Side-chain swaps in an antibody Fv against a MerR family regulator

The binder covers a mixed surface on a MerR family transcriptional regulator from Actinomycetes: short strands and loops beside a helical face bearing both charged and hydrophobic side chains. All structures and binding changes here are computed, and none is confirmed by measurement.

Target: MRIGELARRTGASVRSLRYYEEQGLLASARSASGQRHYTEDQVARVEFLQRLYAAGLSSRTIAELLPCVDRPSEENSEAALERLSRECERLSAHIEGLISTRESLQRLLEETRAHEDRRRRMAAGESAAAAGG

Starting Fv: VH: QVQLQQSGAELVKPGASVKISCKASGVSILFAFINWVKQRPGKGLEWIGQIFPLFDDTNYNGKFKGKATLTADKSSSTAYMQLSSLSSEDSAVYFCARKPFGLEPSKDVYWGQGTSVTVSS VL: DIQMTQTTSSLSASLGDRVTISCRASQDIYGFLNWYQQKPDGTVKLLIYYADNLASGVPSRFSGSGSGTDYSLTISNLEQEDIATYFCQQYTKYPSTFGGGTKLEIK

Structure prediction before any mutation:
Amino acid sequence: MRIGELARRTGASVRSLRYYEEQGLLASARSASGQRHYTEDQVARVEFLQRLYAAGLSSRTIAELLPCVDRPSEENSEAALERLSRECERLSAHIEGLISTRESLQRLLEETRAHEDRRRRMAAGESAAAAGG
Amino acid sequence: QVQLQQSGAELVKPGASVKISCKASGVSILFAFINWVKQRPGKGLEWIGQIFPLFDDTNYNGKFKGKATLTADKSSSTAYMQLSSLSSEDSAVYFCARKPFGLEPSKDVYWGQGTSVTVSS
Amino acid sequence: DIQMTQTTSSLSASLGDRVTISCRASQDIYGFLNWYQQKPDGTVKLLIYYADNLASGVPSRFSGSGSGTDYSLTISNLEQEDIATYFCQQYTKYPSTFGGGTKLEIK
């Protein structure tokens, strides 16, 4: 797909997609005519990036953590494997923290809705009592 | 070393369901696409769908939507495919395959050994 | 859906030969194509990714080429272990699709 279709599929702007490429976070293939093309895997890649940015990660942090995402058979040295393992652990821990934050916000939303429902019932009961009384 | 170990062969009756597991060792499933592929005897390969286990995001071949359900257990590094309402057309060997989630196209794709499912009346 | 066609379903060759297996897509797939080897015991491994890149641990006698809609896998200096069925796969668009396979036999 071309960059416009990728933007439509992911909800990202074309400007954001170009920025991701400039930062080394997104790659494309070129056709024989030199036009950039993207796969369905790149849709998932952009959606992943959007989730990390929404969680507050910087482009620099994301770029530093991405090698652990692609690590398996490229890294044959023991030191490189240890570094990549540490980066994967940091990324996983950060993502788990974000999941926990989302769960806390969901609980807060549920509590707020329950409070608003009680407020509406109290207001309705007060209006009924006033009308009766 | 990278291994995808699939669960063993299944002999099941029409109308039943089966759940095939795909356990990864030597690599994480968290930052990868786990793909599922069907191969009937003497036939080509059909892509069933994929899951991105980190977010439980799934994409299905429309032909298999409603037939296959993809899930993953991140803590055990195991992906699952459930096939429902089995018929003779579902008799096949099913593969899982791990595709890296990265900047380069698919350079380290690893396949499981396959799981034979036989549906007999 | 993008159809992948391998017109040769089986191929017979001698040890030491050079063979070429063809794969054609119904539309441009921009090099987003892998080649796989399935051994007679059913095991599958990646040979070539992104049309022409050799996968890790694969002997250099395997090579890929092509662009647009036409792609090829070449095996030089055939060895007994190369008895297998070879599949191409496009991953440009969902659903990802495979060629019908080319079964290679040694005379």

Binder residues carry H: or L: for the heavy or light chain, numbered sequentially along each, and target residues have no prefix. At the start, the light chain lies over Ala29 and His37 through Glu40, while the heavy chain covers Ala44, Phe48 and Val69 and forms a salt bridge from H:Lys99 to Asp41. Each variant is compared with the baseline, the best design so far.

H:Phe52Leu + H:Glu104Ile leaves the Fv a stronger binder, by prediction. Neither old side chain holds a steady contact. H:Leu52 in CDR-H2 only grazes Ala44, while H:Ile104 in CDR-H3 packs against Gln42, and neighbouring H:Leu103 loses Arg45. Trading a carboxylate for a hydrophobic group may suit a site near the acidic Glu40 and Asp41, though the swaps are not tested separately. Both enter the baseline.

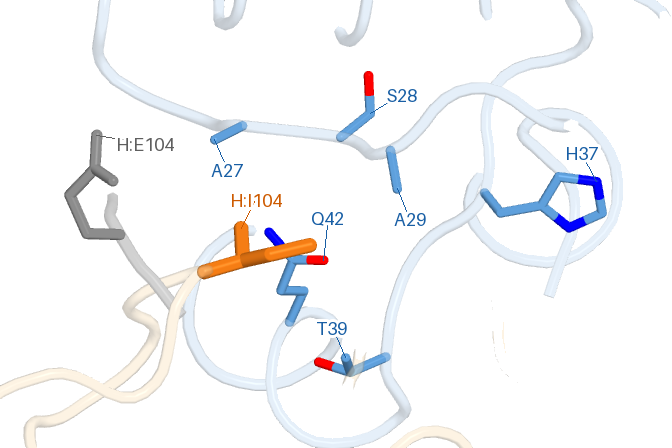
H:Glu104Ile near Ala29, Thr39 and Gln42, with the old side chain gray, the new one orange and target residues blue. Throughout, dashed lines are the polar contacts of just the one model drawn; the text follows the consensus of the predictions, so the two can differ.

A quick pass on H:Leu30Tyr + H:Phe31Ile + L:Tyr91Phe + L:Tyr94Lys predicts much weaker binding. In CDR-H1, position 30 gains contacts with Glu96 and Ile99, but position 31 gives up Phe48 and Val69 and merely brushes Ile95. In CDR-L3, L:Phe91 keeps Thr39 and L:Lys94 turns a hydrogen bond to Asp41 into a salt bridge, while L:Thr92 loses its backbone hydrogen bond to Glu40. The new contacts apparently cannot repay those lost.

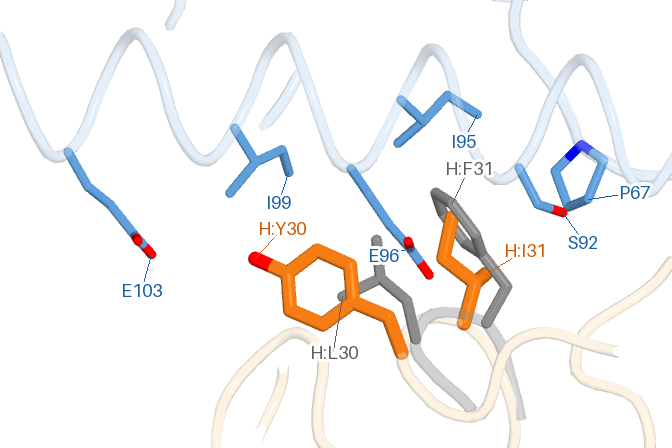
H:Phe31Ile and H:Leu30Tyr near Ile95, Glu96 and Ile99, with the old binder laid onto the new pose.

The H:Phe33Leu + L:Tyr30Asp variant is predicted to be less able to bind. H:Leu33 still packs against Asp41. L:Asp30 in CDR-L1 loses the tyrosine's contact with Ser31 but stays on His37 and hydrogen-bonds to it. The pose shifts, giving H:Asp57 a salt bridge to Arg51 and costing H:Gln50 its hydrogen bond to Asp41, which may be the more important change.

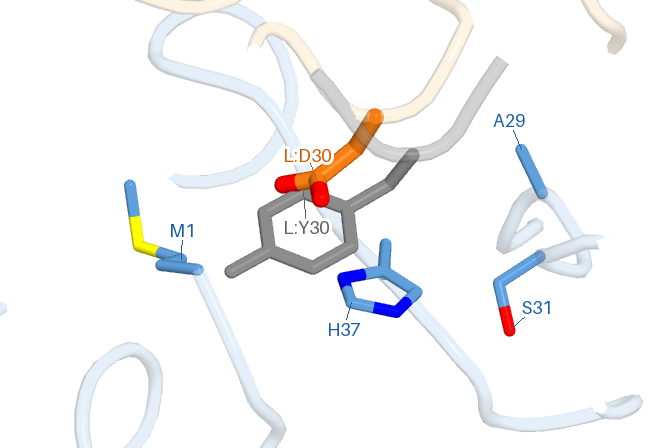
L:Tyr30Asp with Met1, Ala29, Ser31 and His37.

The thing to know about H:Phe55Pro + H:Gly102Val + H:Ile104Val + L:Tyr94Asp is that it sharply weakens the modelled interaction. No reliable pose emerges, so only the old contacts offer clues. H:Phe55 lies against Phe48 and Arg51, and H:Ile104 against Gln42. H:Gly102 skims Asp41, Gln42 and Arg45, where valine may not fit. Aspartate in place of L:Tyr94 would put negative charge beside Glu40 and Asp41.

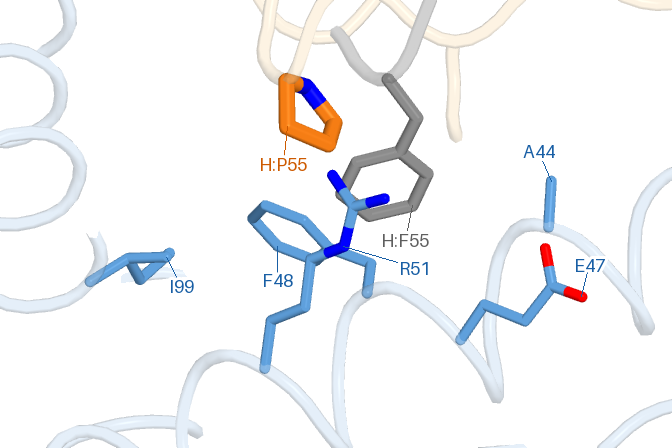
H:Phe55Pro with Glu47, Phe48 and Arg51.

With H:Leu52Ile + H:Phe55Trp + L:Tyr50Arg + L:Tyr94Asn in place, the Fv is expected to bind worse. The heavy-chain swaps preserve their contacts, and tryptophan finds no partners beyond Phe48 and Arg51. L:Arg50 in CDR-L2 loses the ring's packing on Ala29. L:Asn94 still touches Glu40 but loses the hydrogen bonds to it and Asp41. These light-chain losses plausibly outweigh the contacts H:Leu103 gains with Arg45 and Asp70.

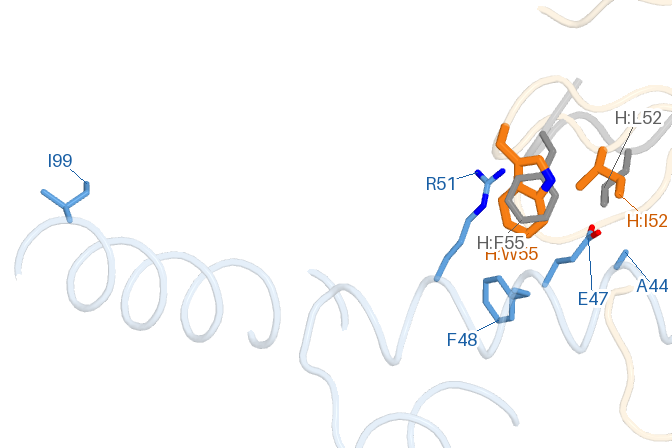
H:Phe55Trp and H:Leu52Ile with Ala44, Phe48 and Arg51.

If L:Tyr30Thr + L:Tyr50Met + L:Tyr91His + L:Thr92Lys is introduced, predicted binding falls steeply. The complex cannot be modelled with confidence. The three tyrosines being replaced cover Ser31, His37, Ala29 and Thr39, and L:Thr92 bonds backbone to backbone with Glu40. Removing so much aromatic surface at once may leave the light chain without a seat.

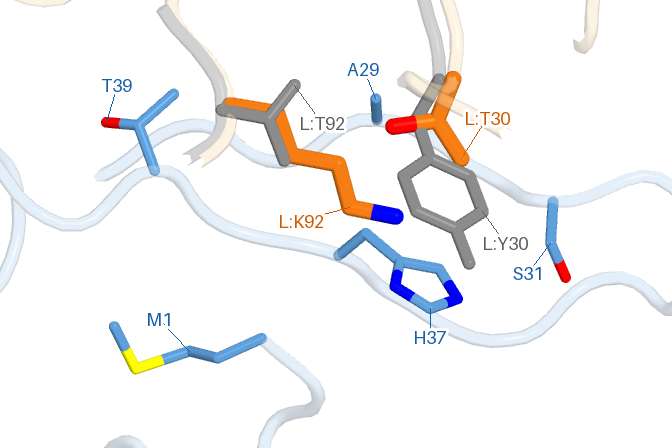
L:Tyr30Thr and L:Thr92Lys near Ser31, His37 and Thr39, with the variant laid onto the baseline pose.

L:Lys93Ser + L:Tyr94Arg leaves the Fv a weaker binder in the prediction. Position 93 hardly reaches Glu40 before or after. Arginine looks a natural partner for Glu40 and Asp41, yet it forms no salt bridge and loses the tyrosine's hydrogen bonds to both. H:Gln50 also lets go of Asp41. Shape and hydrogen-bond geometry seem to matter more here than opposite charge.

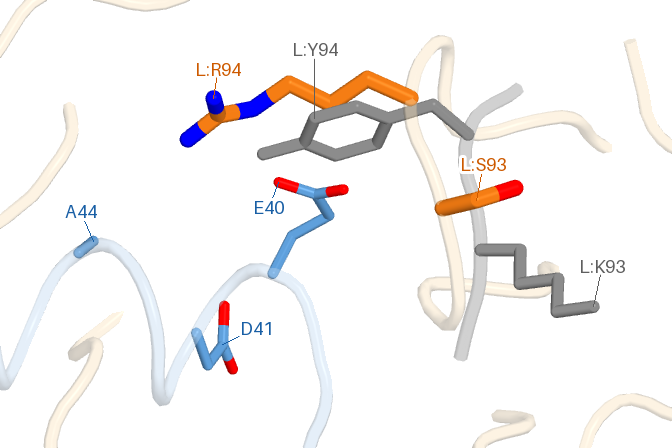
L:Tyr94Arg and L:Lys93Ser with Glu40, Asp41 and Ala44.

A quick pass on H:Leu30Tyr + L:Tyr91Phe points to a large predicted loss of binding. No dependable pose is found. Both swaps appeared in the second variant, and the pair proves damaging without the other two. H:Leu30 has no steady target contact and phenylalanine retains the ring that L:Tyr91 sets against Thr39, so the contacts do not explain the result.

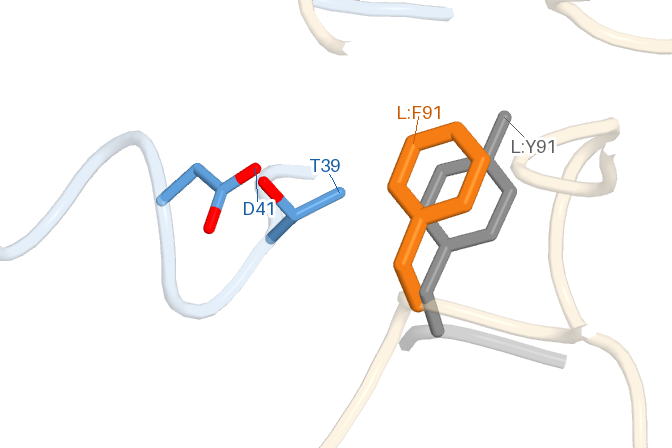
L:Tyr91Phe with Thr39 and Asp41.

The H:Phe33Leu + H:Asp57Glu + L:Tyr30Glu + L:Tyr94Arg variant is predicted to be far less able to bind. Its placement on the target is uncertain. It alters two rings that meet Asp41, H:Phe33 and L:Tyr94, along with the ring over Ser31 and His37. It also lengthens an acidic side chain already close to Glu47, which could add repulsion.

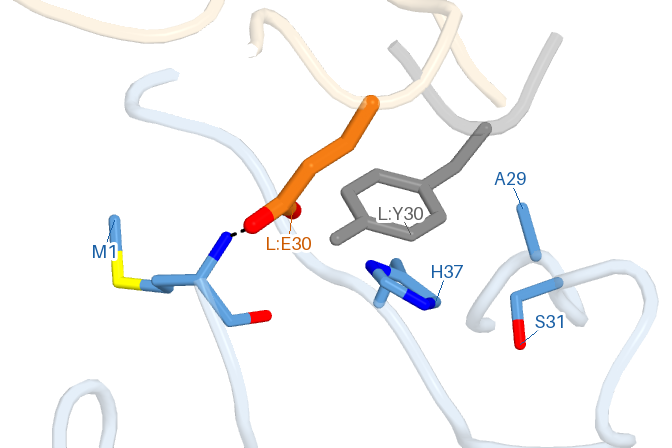
L:Tyr30Glu with Met1, Ala29, Ser31 and His37.

The thing to know about H:Phe55Ser + H:Val109Ile + L:Tyr30Asp + L:Lys93Tyr is that it strengthens the modelled interaction. L:Tyr93 packs against Met1 and Glu40, where lysine made only a glancing contact. L:Asp30 gives up Ser31, keeps His37 and hydrogen-bonds to the Met1 backbone. H:Ser55 keeps Phe48 but leaves Arg51, and position 109 has no steady contact either way.

The pose shifts: H:Asp57 moves from Glu47 into a salt bridge with Arg51, and H:Ile104 gains Ala29 and Tyr38, while H:Phe31 loses Phe48 and H:Phe101 loses Ala44. That salt bridge also appears in losing variants, so the added packing is a likelier explanation, though no swap is isolated. L:Tyr30Asp is evidently tolerable here, casting some suspicion on its earlier partner, H:Phe33Leu. All four swaps join the baseline.

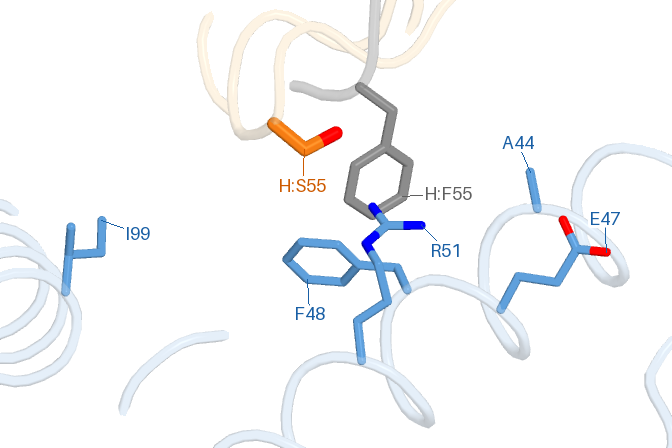
H:Phe55Ser with Glu47, Phe48 and Arg51.

With H:Phe33Asp + H:Leu54Phe + L:Phe32Leu + L:Thr92Pro in place, the Fv is expected to bind far worse. The model settles on no convincing pose. Aspartate would face Asp41 where H:Phe33 packs, and a ring at H:54 might crowd Phe48. Leucine shrinks the L:Phe32 surface spanning Ala29, His37, Tyr38 and Thr39, and proline could distort the backbone that bonds to Glu40.

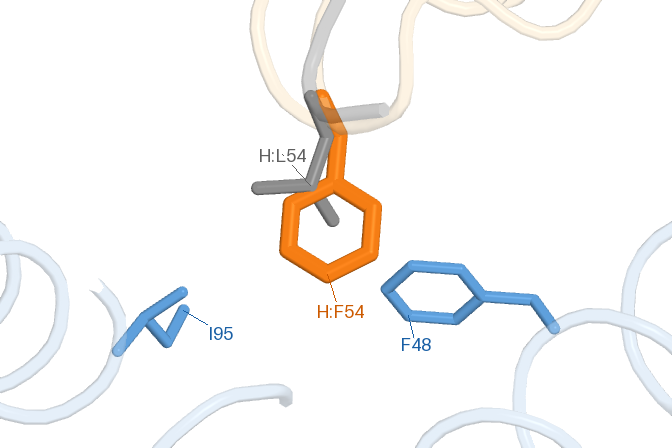
H:Leu54Phe near Phe48 and Ile95, with the variant laid onto the baseline pose.

If H:Phe31Leu + H:Leu54Val + L:Tyr50His + L:Tyr94Phe is introduced, computed binding weakens greatly. H:Leu31 keeps Val69 but loses Cys88, and H:Val54 stays on Phe48. L:His50 only brushes Ala29 and loses the tyrosine's hydrogen bond to the Arg30 backbone. L:Phe94 holds Glu40 but has no hydroxyl for Asp41, which H:Gln50 also releases. Together, the smaller side chains seem to loosen the fit despite new packing by H:Leu103.

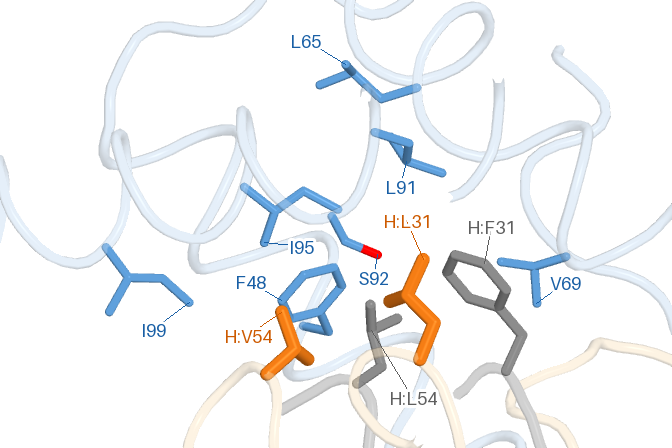
H:Phe31Leu and H:Leu54Val with Phe48, Leu65, Val69 and Ile95.

H:Lys99Arg + H:Ile104Glu + L:Phe32Tyr + L:Tyr94Arg leaves the Fv a much weaker predicted binder. No trustworthy pose results. H:Lys99 and L:Tyr94 both bond to Asp41, and arginines may not reproduce that geometry. Glutamate would put charge where H:Ile104 now packs against Ala27, Ser28, Ala29, Tyr38 and Gln42, and the snug site of L:Phe32 may lack room for a hydroxyl.

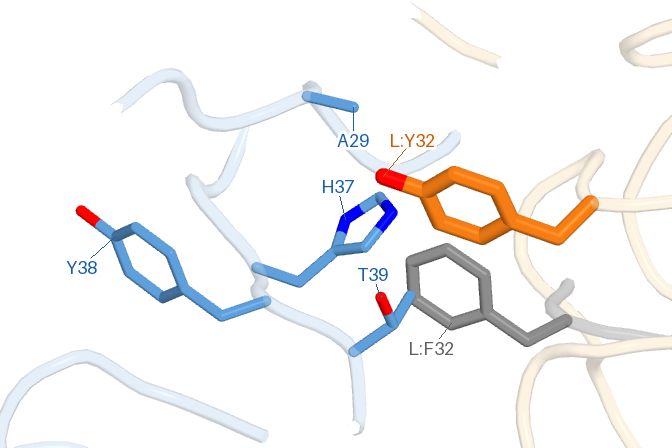
L:Phe32Tyr with Ala29, His37, Tyr38 and Thr39.

A quick pass on H:Leu54Val + L:Phe32Leu predicts a severe drop in binding. H:Val54 still touches Phe48, but L:Leu32 keeps only Thr39, losing Ala29, His37 and Tyr38. H:Gln50 again loses Asp41, and H:Ser55 loses Phe48, although other heavy-chain contacts form. The missing ring is the most visible cause, but valine may contribute.

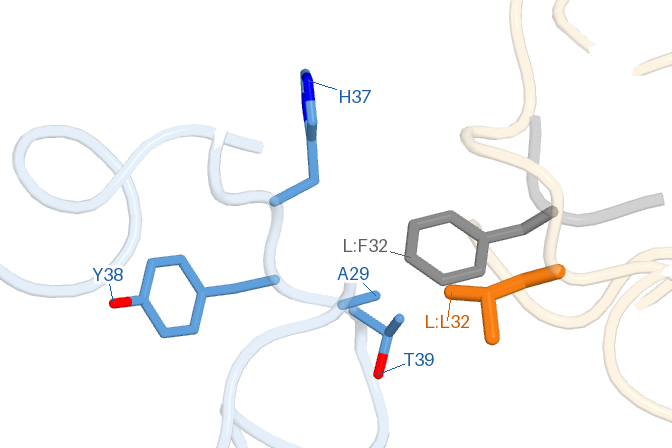
L:Phe32Leu with Ala29, His37, Tyr38 and Thr39.

The H:Phe31Tyr + H:Ile104Val + L:Asp30Asn + L:Tyr93Ser variant is predicted to be much less able to bind. H:Tyr31 loses Cys88, and the shorter H:Val104 loses Ala27 and Tyr38. Neither L:Asn30 nor L:Ser93 holds Met1, and serine scarcely reaches Glu40. Much of the contact gained with the current baseline disappears, which probably accounts for the decline.

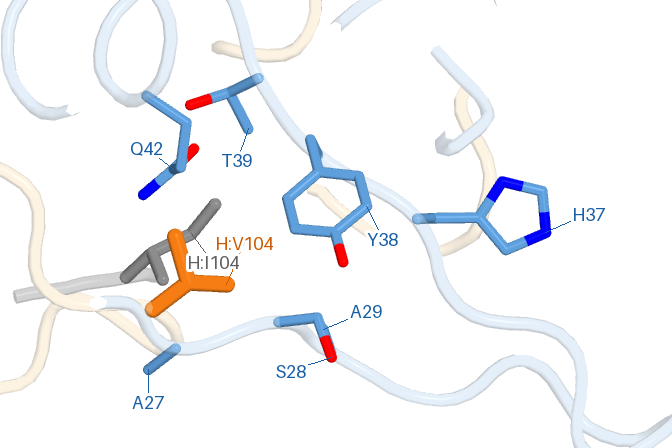
H:Ile104Val with Ala27, Ser28, Ala29, Tyr38 and Gln42.

The best design overall carries H:Phe52Leu + H:Phe55Ser + H:Glu104Ile + H:Val109Ile + L:Tyr30Asp + L:Lys93Tyr. It is predicted to bind far better than the starting Fv, with moderate confidence in the modelled interface.

Final Fv: VH: QVQLQQSGAELVKPGASVKISCKASGVSILFAFINWVKQRPGKGLEWIGQILPLSDDTNYNGKFKGKATLTADKSSSTAYMQLSSLSSEDSAVYFCARKPFGLIPSKDIYWGQGTSVTVSS VL: DIQMTQTTSSLSASLGDRVTISCRASQDIDGFLNWYQQKPDGTVKLLIYYADNLASGVPSRFSGSGSGTDYSLTISNLEQEDIATYFCQQYTYYPSTFGGGTKLEIK

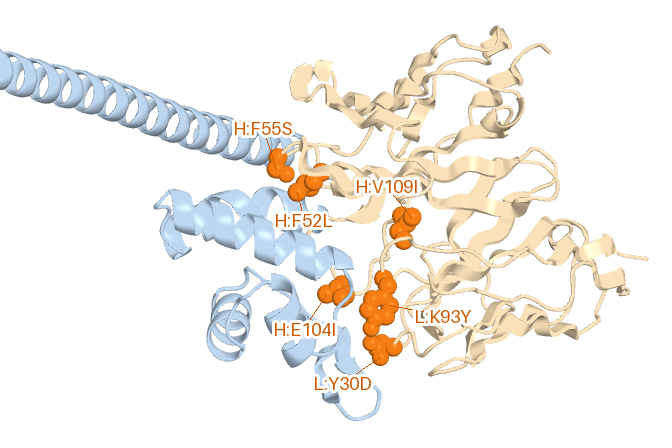
The whole final complex, with the target pale blue, the binder pale orange and side chains that differ from the start as orange spheres.

With swaps tested only in groups, the preferences at single positions remain inferences. The predictions favor broad packing over Ala27 to Ala29 and His37 to Thr39, supplied by isoleucine at H:104, phenylalanine at L:32 and tyrosines at L:50 and L:91. Near Met1 they favor tyrosine at L:93 and aspartate at L:30. Glu40 and Asp41 suit well-placed polar partners: the L:Thr92 backbone, L:Tyr94, H:Gln50 and H:Lys99. The helical face suits hydrophobic cover from H:Phe31, H:Phe33, H:Leu54 and H:Phe101, with H:Asp57 paired to Arg51, while H:55 can be small.

The predictions argue against shrinking the side chains at L:32 and H:104, putting charge back at H:104, adding acids beside Asp41, and combining H:Leu30Tyr with L:Tyr91Phe. Every variant that replaces L:Tyr94 is predicted to bind worse, even those offering a positive charge to its acidic neighbours.